# Edits to a minibinder against a Streptomyces SRPBCC domain

The most distinctive residue of this site is its smallest: a glycine in a β-strand, with no side chain to shield its backbone and with arginines and a lysine nearby. It belongs to an SRPBCC domain-containing protein from an unclassified Streptomyces, the target of a 67-residue minibinder. All structures and changes in binding described here are computed, not measured.

Target sequence: MTTGLTRDAGWEIGVSRTLPLPPEAVWDFLVSPEGVELWLGKGVRLPAVTGATYERADGVTGEVRSCRPGDRIRVTYGPSTVQVTVSAARSGDGAVLRFHQERLADAEERERRRAHWKAVVAEVESALGVDRGRE

Starting binder: GLLEGVEDDDELVQIMRAIARHLRRNPRVSREILDEYRWARRQLRDFYKPEGAAELRRLLRRAERAQ

Predicted complex (target, then binder):
Amino acid sequence: MTTGLTRDAGWEIGVSRTLPLPPEAVWDFLVSPEGVELWLGKGVRLPAVTGATYERADGVTGEVRSCRPGDRIRVTYGPSTVQVTVSAARSGDGAVLRFHQERLADAEERERRRAHWKAVVAEVESALGVDRGRE
Amino acid sequence: GLLEGVEDDDELVQIMRAIARHLRRNPRVSREILDEYRWARRQLRDFYKPEGAAELRRLLRRAERAQ
Repeated sequence: MTTGLTRDAGWEIGVSRTLPLPPEAVWDFLVSPEGVELWLGKGVRLPAVTGATYERADGVTGEVRSCRPGDRIRVTYGPSTVQVTVSAARSGDGAVLRFHQERLADAEERERRRAHWKAVVAEVESALGVDRGRE
Repeated sequence: GLLEGVEDDDELVQIMRAIARHLRRNPRVSREILDEYRWARRQLRDFYKPEGAAELRRLLRRAERAQ
């Protein structure tokens, strides 16, 4: 079976990073207005509640399918689905941040979304001041 | 940590395979190793690969019973 393709989820990719911050601080940022703009797009507003909807400037729309506060939020993203997860790191008080997207059309889109989520992770790190200081 | 420095699913798949391989060969691992592997599985809970996920869950249960 080809990595990244599944019968139930279509093409998919996840990107993760361990951050030296408490999980609750990372979560609070991700669902804040600033955080939402980083992972869903500039100008997007989205309350982290099931059924809330959003629209990106490029016309892509979506809806919150589920949210477990402090843990994960799952949203549709056009024909695809995005999940953001924050978990406690194994060693001490850090956090594991993960972006996962599924129901992608093909391997080429999978590679574009891998690059996108790696860039989003870097922006989150910058905003939280963990690798490069404050901007 | 076991997932420290991991950036994407292709790396995560290799880690899952290494964990399964280790547990297949070593049904009795230390509590610390077992706890780290259980923690790693929880971080991957939404990773979609039903056959591999089921095997890993079975191997972890076997290792837990061997404690």

At the start, the binder's N-terminal loop and first helix bring an acidic run, Glu7 to Asp10, against the target strand that carries that glycine, Gly14, and the adjacent helix. From the binder's second helix, Trp39 rests on target Ala89, Arg90 and Val96. Each design is built on, and compared with, the best so far: the incumbent. Edited residues are always the binder's.

## Glu7 to Asp, Glu32 to Asn, Asp35 to Asn, Asp46 to Lys

What these four edits produce is essentially unaltered predicted binding. The pose shifts. Asp7 keeps the backbone hydrogen bond to target Ser16 and the salt bridge to Arg17, but trades target Lys118 for Arg132. In helix 2, positions 32 and 35 have little contact to lose, Lys46 gives up the bridge to target Arg72, and Trp39 leaves target Ala89. The starting design remains the incumbent.

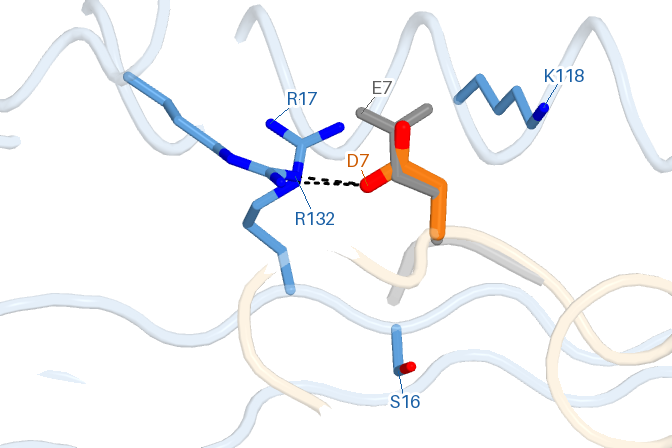
Glu7 to Asp near target Ser16, Arg17, Lys118 and Arg132, with the old side chain gray, the new one orange and target residues blue. Dashes in these pictures mark polar contacts in a single prediction; the text counts only contacts that most of the models share.

## Glu7 to Lys, Asp10 to Tyr, Arg17 to Tyr, Asp46 to Asn

When this set is modeled, the complex is destabilized, and the binder cannot be placed reliably. Three of the edits remove carboxylates that pair with the target: Glu7 with Arg17 and Lys118, Asp10 with Arg110 and Arg114, and Asp46 with Arg72. The binder's own Arg17 has no lasting contact. Lost charge pairing is a plausible cause, but no single edit can be blamed.

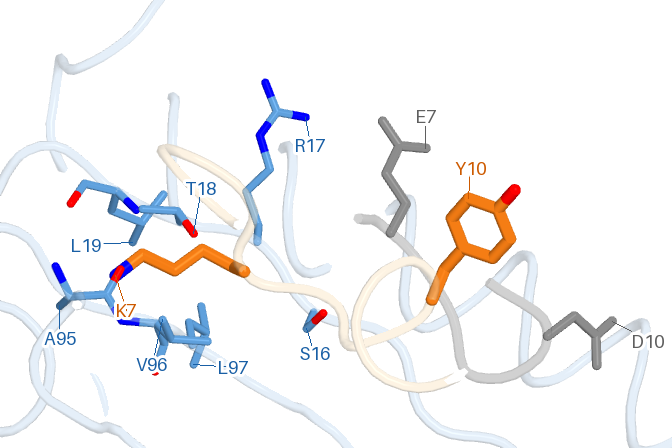
Asp10 to Tyr and Glu7 to Lys, laid onto the earlier pose, with target Ser16 to Leu19 and Ala95 to Leu97.

## Tyr48 to Met

I'd call Tyr48 to Met a predicted loser for binding the target. Tyr48, in the loop after helix 2, only grazes target Glu12, yet replacing its ring with a flexible chain leaves the pose uncertain. So faint a contact does not explain the result.

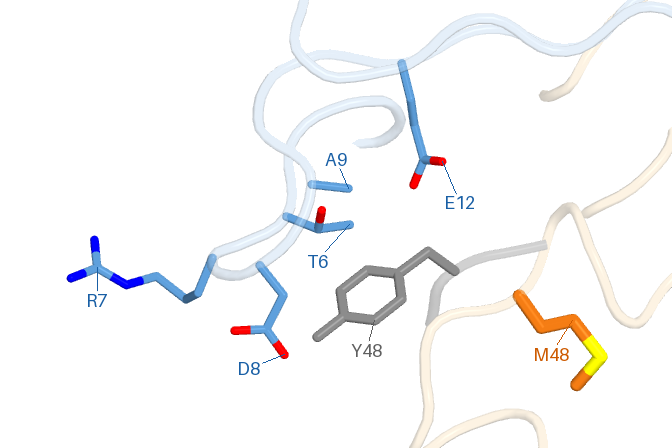
Tyr48 to Met, laid onto the earlier pose, with target Thr6 to Ala9 and Glu12.

## Val6 to Thr

What Val6 to Thr produces is tighter predicted binding. Val6, in the N-terminal loop, makes a backbone hydrogen bond to target Ser16, whereas Thr6 merely brushes Ser16 and Arg17. Binder Glu7 loses its bridge to target Arg17, while Asp8 gains packing against target Arg114. Threonine keeps valine's branched shape and adds a hydroxyl, which may suit these polar surroundings. This design becomes the incumbent.

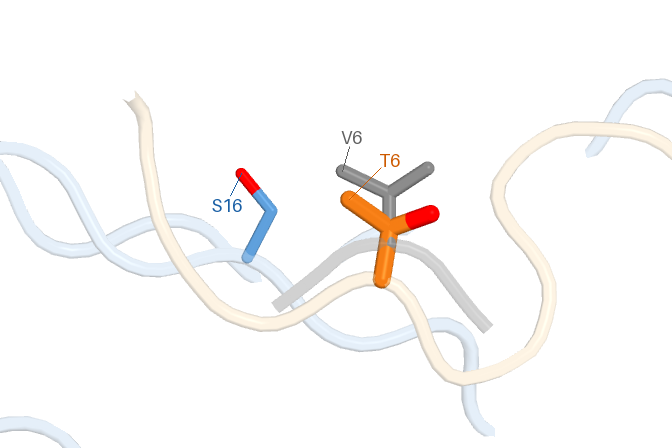
Val6 to Thr beside target Ser16.

## Glu4 to Val

When Glu4 to Val is modeled, the complex is about as stable as before. Glu4, early in the loop, hardly reaches target Arg17, and Val4 forms a hydrogen bond to it through the backbone. The acid seems dispensable here, but the edit is not kept.

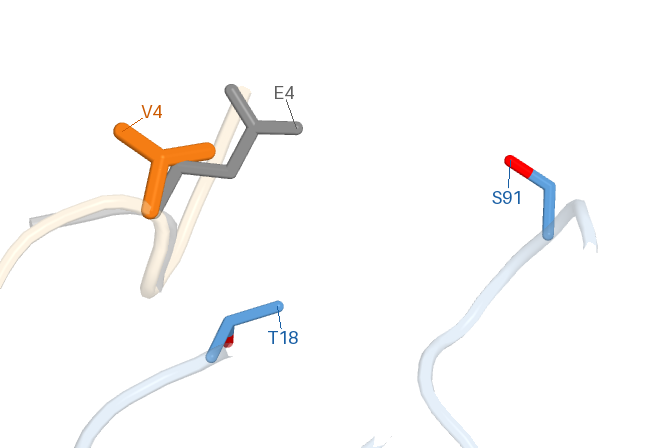
Glu4 to Val, with target Thr18 and Ser91.

## Gly5 to Ser

I'd call Gly5 to Ser a heavy loser for predicted binding. Gly5 only skims target Arg17, but with serine no dependable pose emerges. Glycine allows backbone angles that other residues resist, and the loop may need one of them to lie along the target strand.

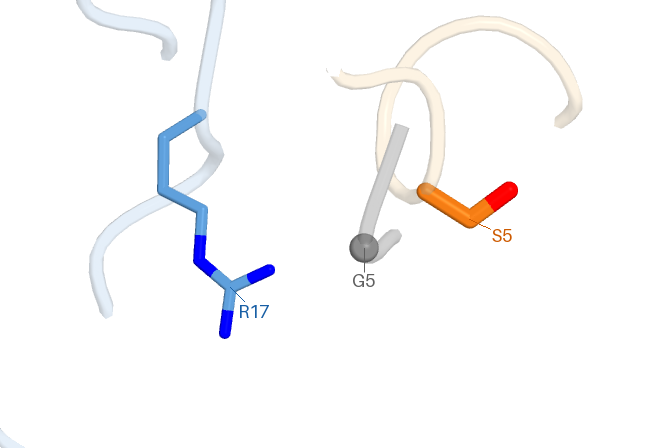
Gly5 to Ser beside target Arg17.

## Glu7 to Asp, Asp9 to Lys

What this pair produces is far weaker predicted binding, with no trustworthy pose. In the incumbent, Glu7 pairs its backbone with target Ser16. Asp9, at the start of helix 1, lies against target Ile13 and Gly14, hydrogen-bonds to the Gly14 backbone and forms a salt bridge with Arg98. Lysine would put a positive charge beside that arginine, making it the likelier culprit, though the pair cannot prove it.

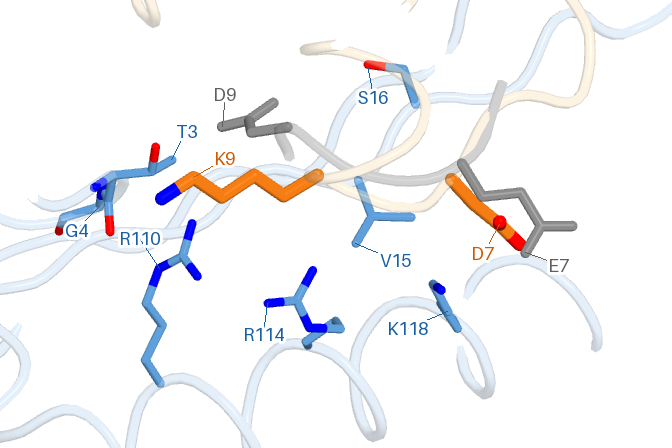
Asp9 to Lys and Glu7 to Asp, laid onto the earlier pose, with target residues including Val15, Ser16, Arg110, Arg114 and Lys118.

## Glu7 to Asp

When Glu7 to Asp is modeled alone, the complex is destabilized. The shorter acid keeps the backbone bond to target Ser16, and binder Phe47 even gains contact with target Gln83, so the contacts offer no explanation. The loss is smaller than with Lys9 alongside, which points to Asp9 to Lys as the source of the extra damage.

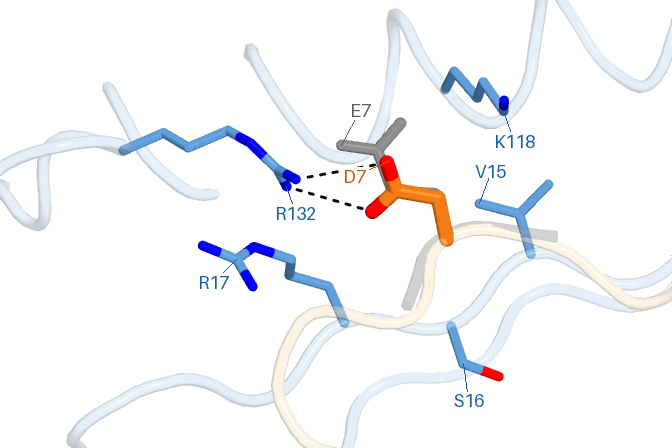
Glu7 to Asp, with target Val15, Ser16, Arg17, Lys118 and Arg132.

## Asp10 to Thr

I'd call Asp10 to Thr a major loser for predicted binding. From helix 1, Asp10 bridges target Arg110 and Arg114, despite sitting near target Glu111. Neutral threonine can form neither salt bridge, and the binder's placement becomes doubtful. The need for an acid here would also fit the earlier loss with Tyr10.

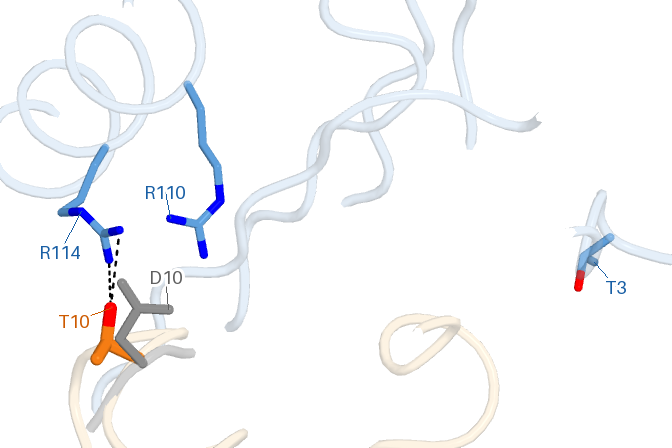
Asp10 to Thr, with target Thr3, Arg110 and Arg114.

## Asp9 to Gln

What Asp9 to Gln produces is much weaker predicted binding, again without a settled pose. Glutamine can still form hydrogen bonds, but it is longer and has no charge to offer target Arg98. Together with the lysine result, this suggests that the close fit over target Gly14 calls for a short acid.

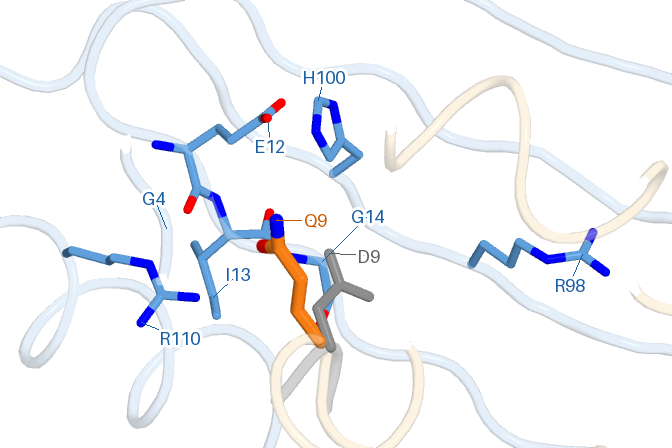
Asp9 to Gln, with target residues including Ile13, Gly14, Arg98 and His100.

## Gly5 to Ala, Glu7 to Lys, Leu12 to Lys, Asp35 to Thr

When these four edits are modeled, the complex is severely destabilized and its geometry unclear. Leu12 in helix 1 lightly contacts target Ser16 and Arg98, Asp35 grazes target Arg90, and Glu7 is held through its backbone. Losing Gly5 is a suspect, given the serine result, as is placing Lys12 near target Arg98. Neither is isolated.

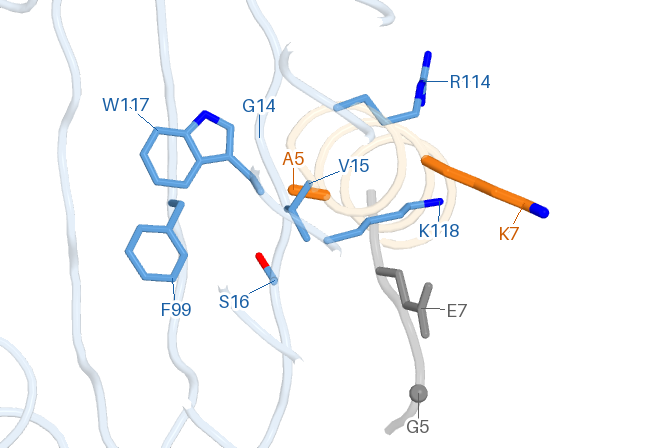
Glu7 to Lys and Gly5 to Ala, laid onto the earlier pose, with target residues including Gly14, Ser16, Arg114 and Lys118.

## Glu4 to His

I'd call Glu4 to His neutral for predicted binding. Like valine, histidine reaches target Arg17 through its backbone. Binder Gln43 exchanges a hydrogen bond to target Ser87 for contact with Val96, and Phe47 meets target Gln83. Position 4 appears tolerant of quite different side chains, and the incumbent stands.

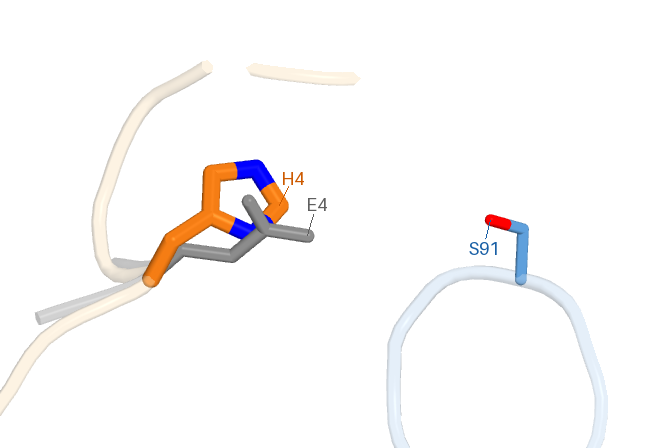
Glu4 to His near target Ser91.

## Glu7 to Lys

What Glu7 to Lys produces on its own is tighter predicted binding. The backbone bond to target Ser16 persists, and binder Asp10 is relieved of its closeness to target Glu111. The charge reversal may let the acidic run settle slightly differently, though no new lysine contact accounts for the gain. The two earlier losses containing Lys7 therefore probably stem from the accompanying edits. This design becomes the incumbent.

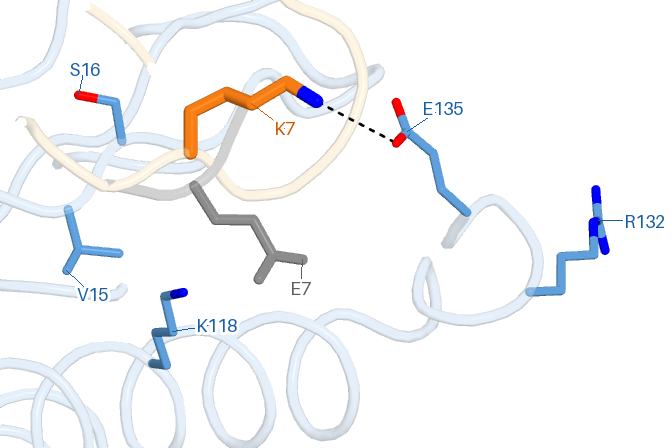
Glu7 to Lys, with target Val15, Ser16, Lys118, Arg132 and Glu135.

## Asp8 to Gln

When Asp8 to Gln is modeled, the complex is strongly destabilized, and no credible pose remains. Asp8, at the end of the loop, nestles against target Arg114 and Lys118 and forms salt bridges with both. A longer, neutral amide probably cannot satisfy those two positive charges. Unlike its neighbor at position 7, this acid appears to be needed.

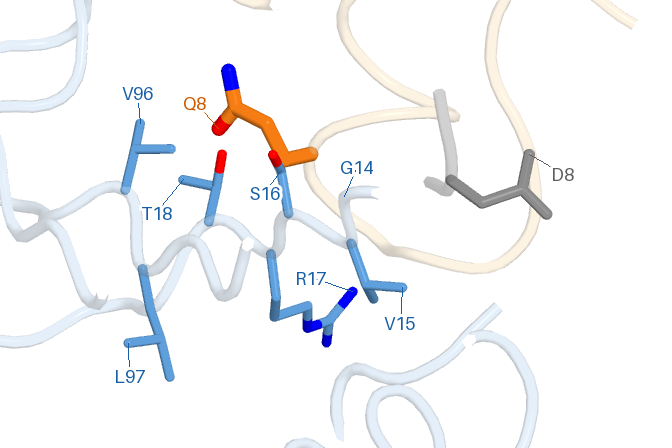
Asp8 to Gln, laid onto the earlier pose, with target Gly14 to Thr18, Val96 and Leu97.

## Glu11 to Trp, Trp39 to His

I'd call this pair a large loser for predicted binding. Glu11 in helix 1 forms a salt bridge with target Lys118, which tryptophan cannot do. Trp39 covers target Ala89, Arg90 and Val96, and histidine offers a smaller, more polar ring. Both helices are disturbed at once, and either edit could explain why the pose becomes unreliable.

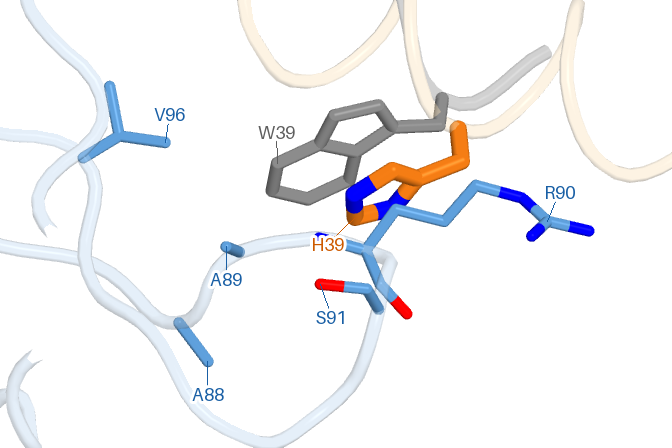
Trp39 to His, laid onto the earlier pose, with target Ala88 to Ser91 and Val96.

## Glu4 to Asp, Val13 to Arg, Trp39 to Tyr, Tyr48 to Phe

What these four edits produce is tighter predicted binding. Asp4 stays marginal. Arg13 reaches from helix 1, where valine had no lasting contact, to lie against target Ala9 and hydrogen-bond to the Arg7 backbone, although it approaches the like charge of target Arg110.

Tyr39 gives up target Val96 but keeps Ala89 and Arg90, adding a hydrogen bond to the Arg90 backbone. Phe48 rests on target Leu5 and Thr6, which tyrosine did not, and its backbone bonds to target Arg7. The broader interface may explain the gain, but no edit can claim it alone. All four enter the incumbent.

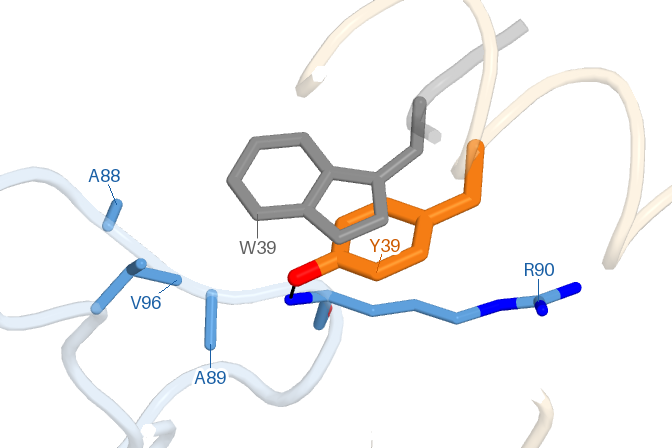
Trp39 to Tyr, with target Ala88, Ala89, Arg90 and Val96.

## Pro50 to Phe, Ala66 to Gln

When these two edits are modeled, the complex is stabilized. Neither position 50, in a loop, nor position 66, in helix 3, holds a contact with the target before or after, but the pose shifts. Binder Thr6 gains target Val121, Asp46 forms a salt bridge with Arg90, and Phe47 settles on Val96. Meanwhile Asp9 leaves target Ile13, Phe48 leaves Leu5, and Tyr39 loses its bond to the Arg90 backbone. The effect is presumably indirect and cannot be assigned to either edit. Both are kept.

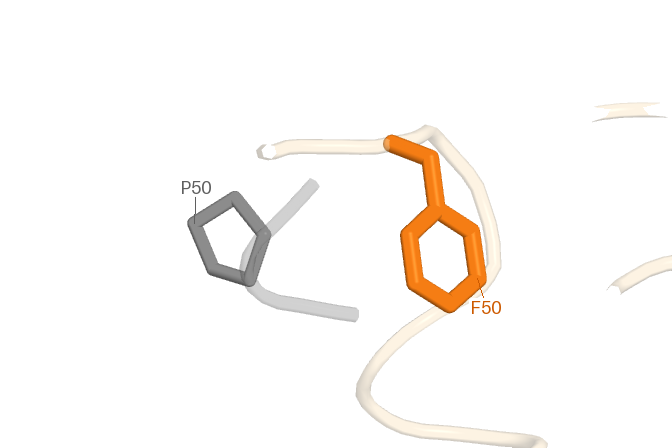
Pro50 to Phe, with the old binder laid onto the new pose and no target residue close enough to be drawn.

## The resulting binder

That design is the best overall, with a confidently modeled interface and far better predicted binding than the start. It carries Asp4, Thr6, Lys7, Arg13, Tyr39, Phe48, Phe50 and Gln66.

Final binder: GLLDGTKDDDELRQIMRAIARHLRRNPRVSREILDEYRYARRQLRDFFKFEGAAELRRLLRRAERQQ

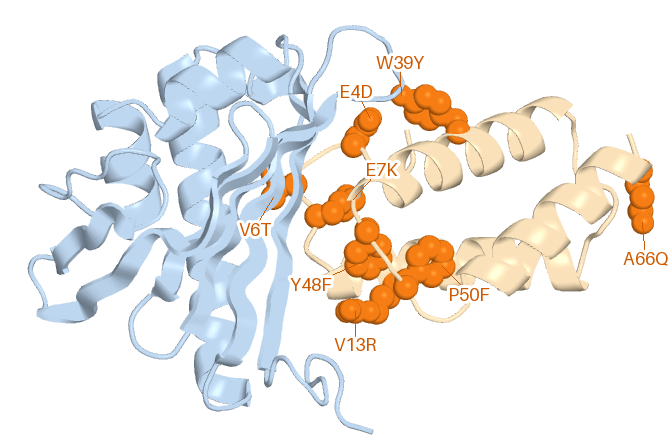
The whole final complex, with the target pale blue, the binder pale orange and the side chains that differ from the start as orange spheres.

## What this target wants

Above all, the predictions favor three consecutive aspartates in the binder. Asp8 pairs with target Arg114 and Lys118, Asp9 with target Arg98 and the Gly14 backbone, and Asp10 with target Arg110 and Arg114. A single neutral replacement at any of them brings a large predicted loss. Glu11 adds a bridge to target Lys118, though it is never tested alone.

In the preceding loop, the predictions favor glycine at 5, threonine over valine at 6, near target Val121, and lysine over either acid at 7, whose backbone pairs with target Ser16. Position 4 is permissive.

Helix 2 supplies a second patch of aromatic and polar residues. Tyr39 lies on target Arg90 and Ser91, Gln43 hydrogen-bonds to target Thr18, Asp46 bridges target Arg90, and Phe47 covers target Ser16, Val96 and Arg98. Support for these comes from modeled contacts and combined edits only.

The predictions argue against neutralizing the three aspartates, adding a side chain at position 5, or replacing the ring at 48 with methionine. Two like-charge approaches remain unresolved: binder Arg13 near target Arg110, and binder Arg45 near target Arg90.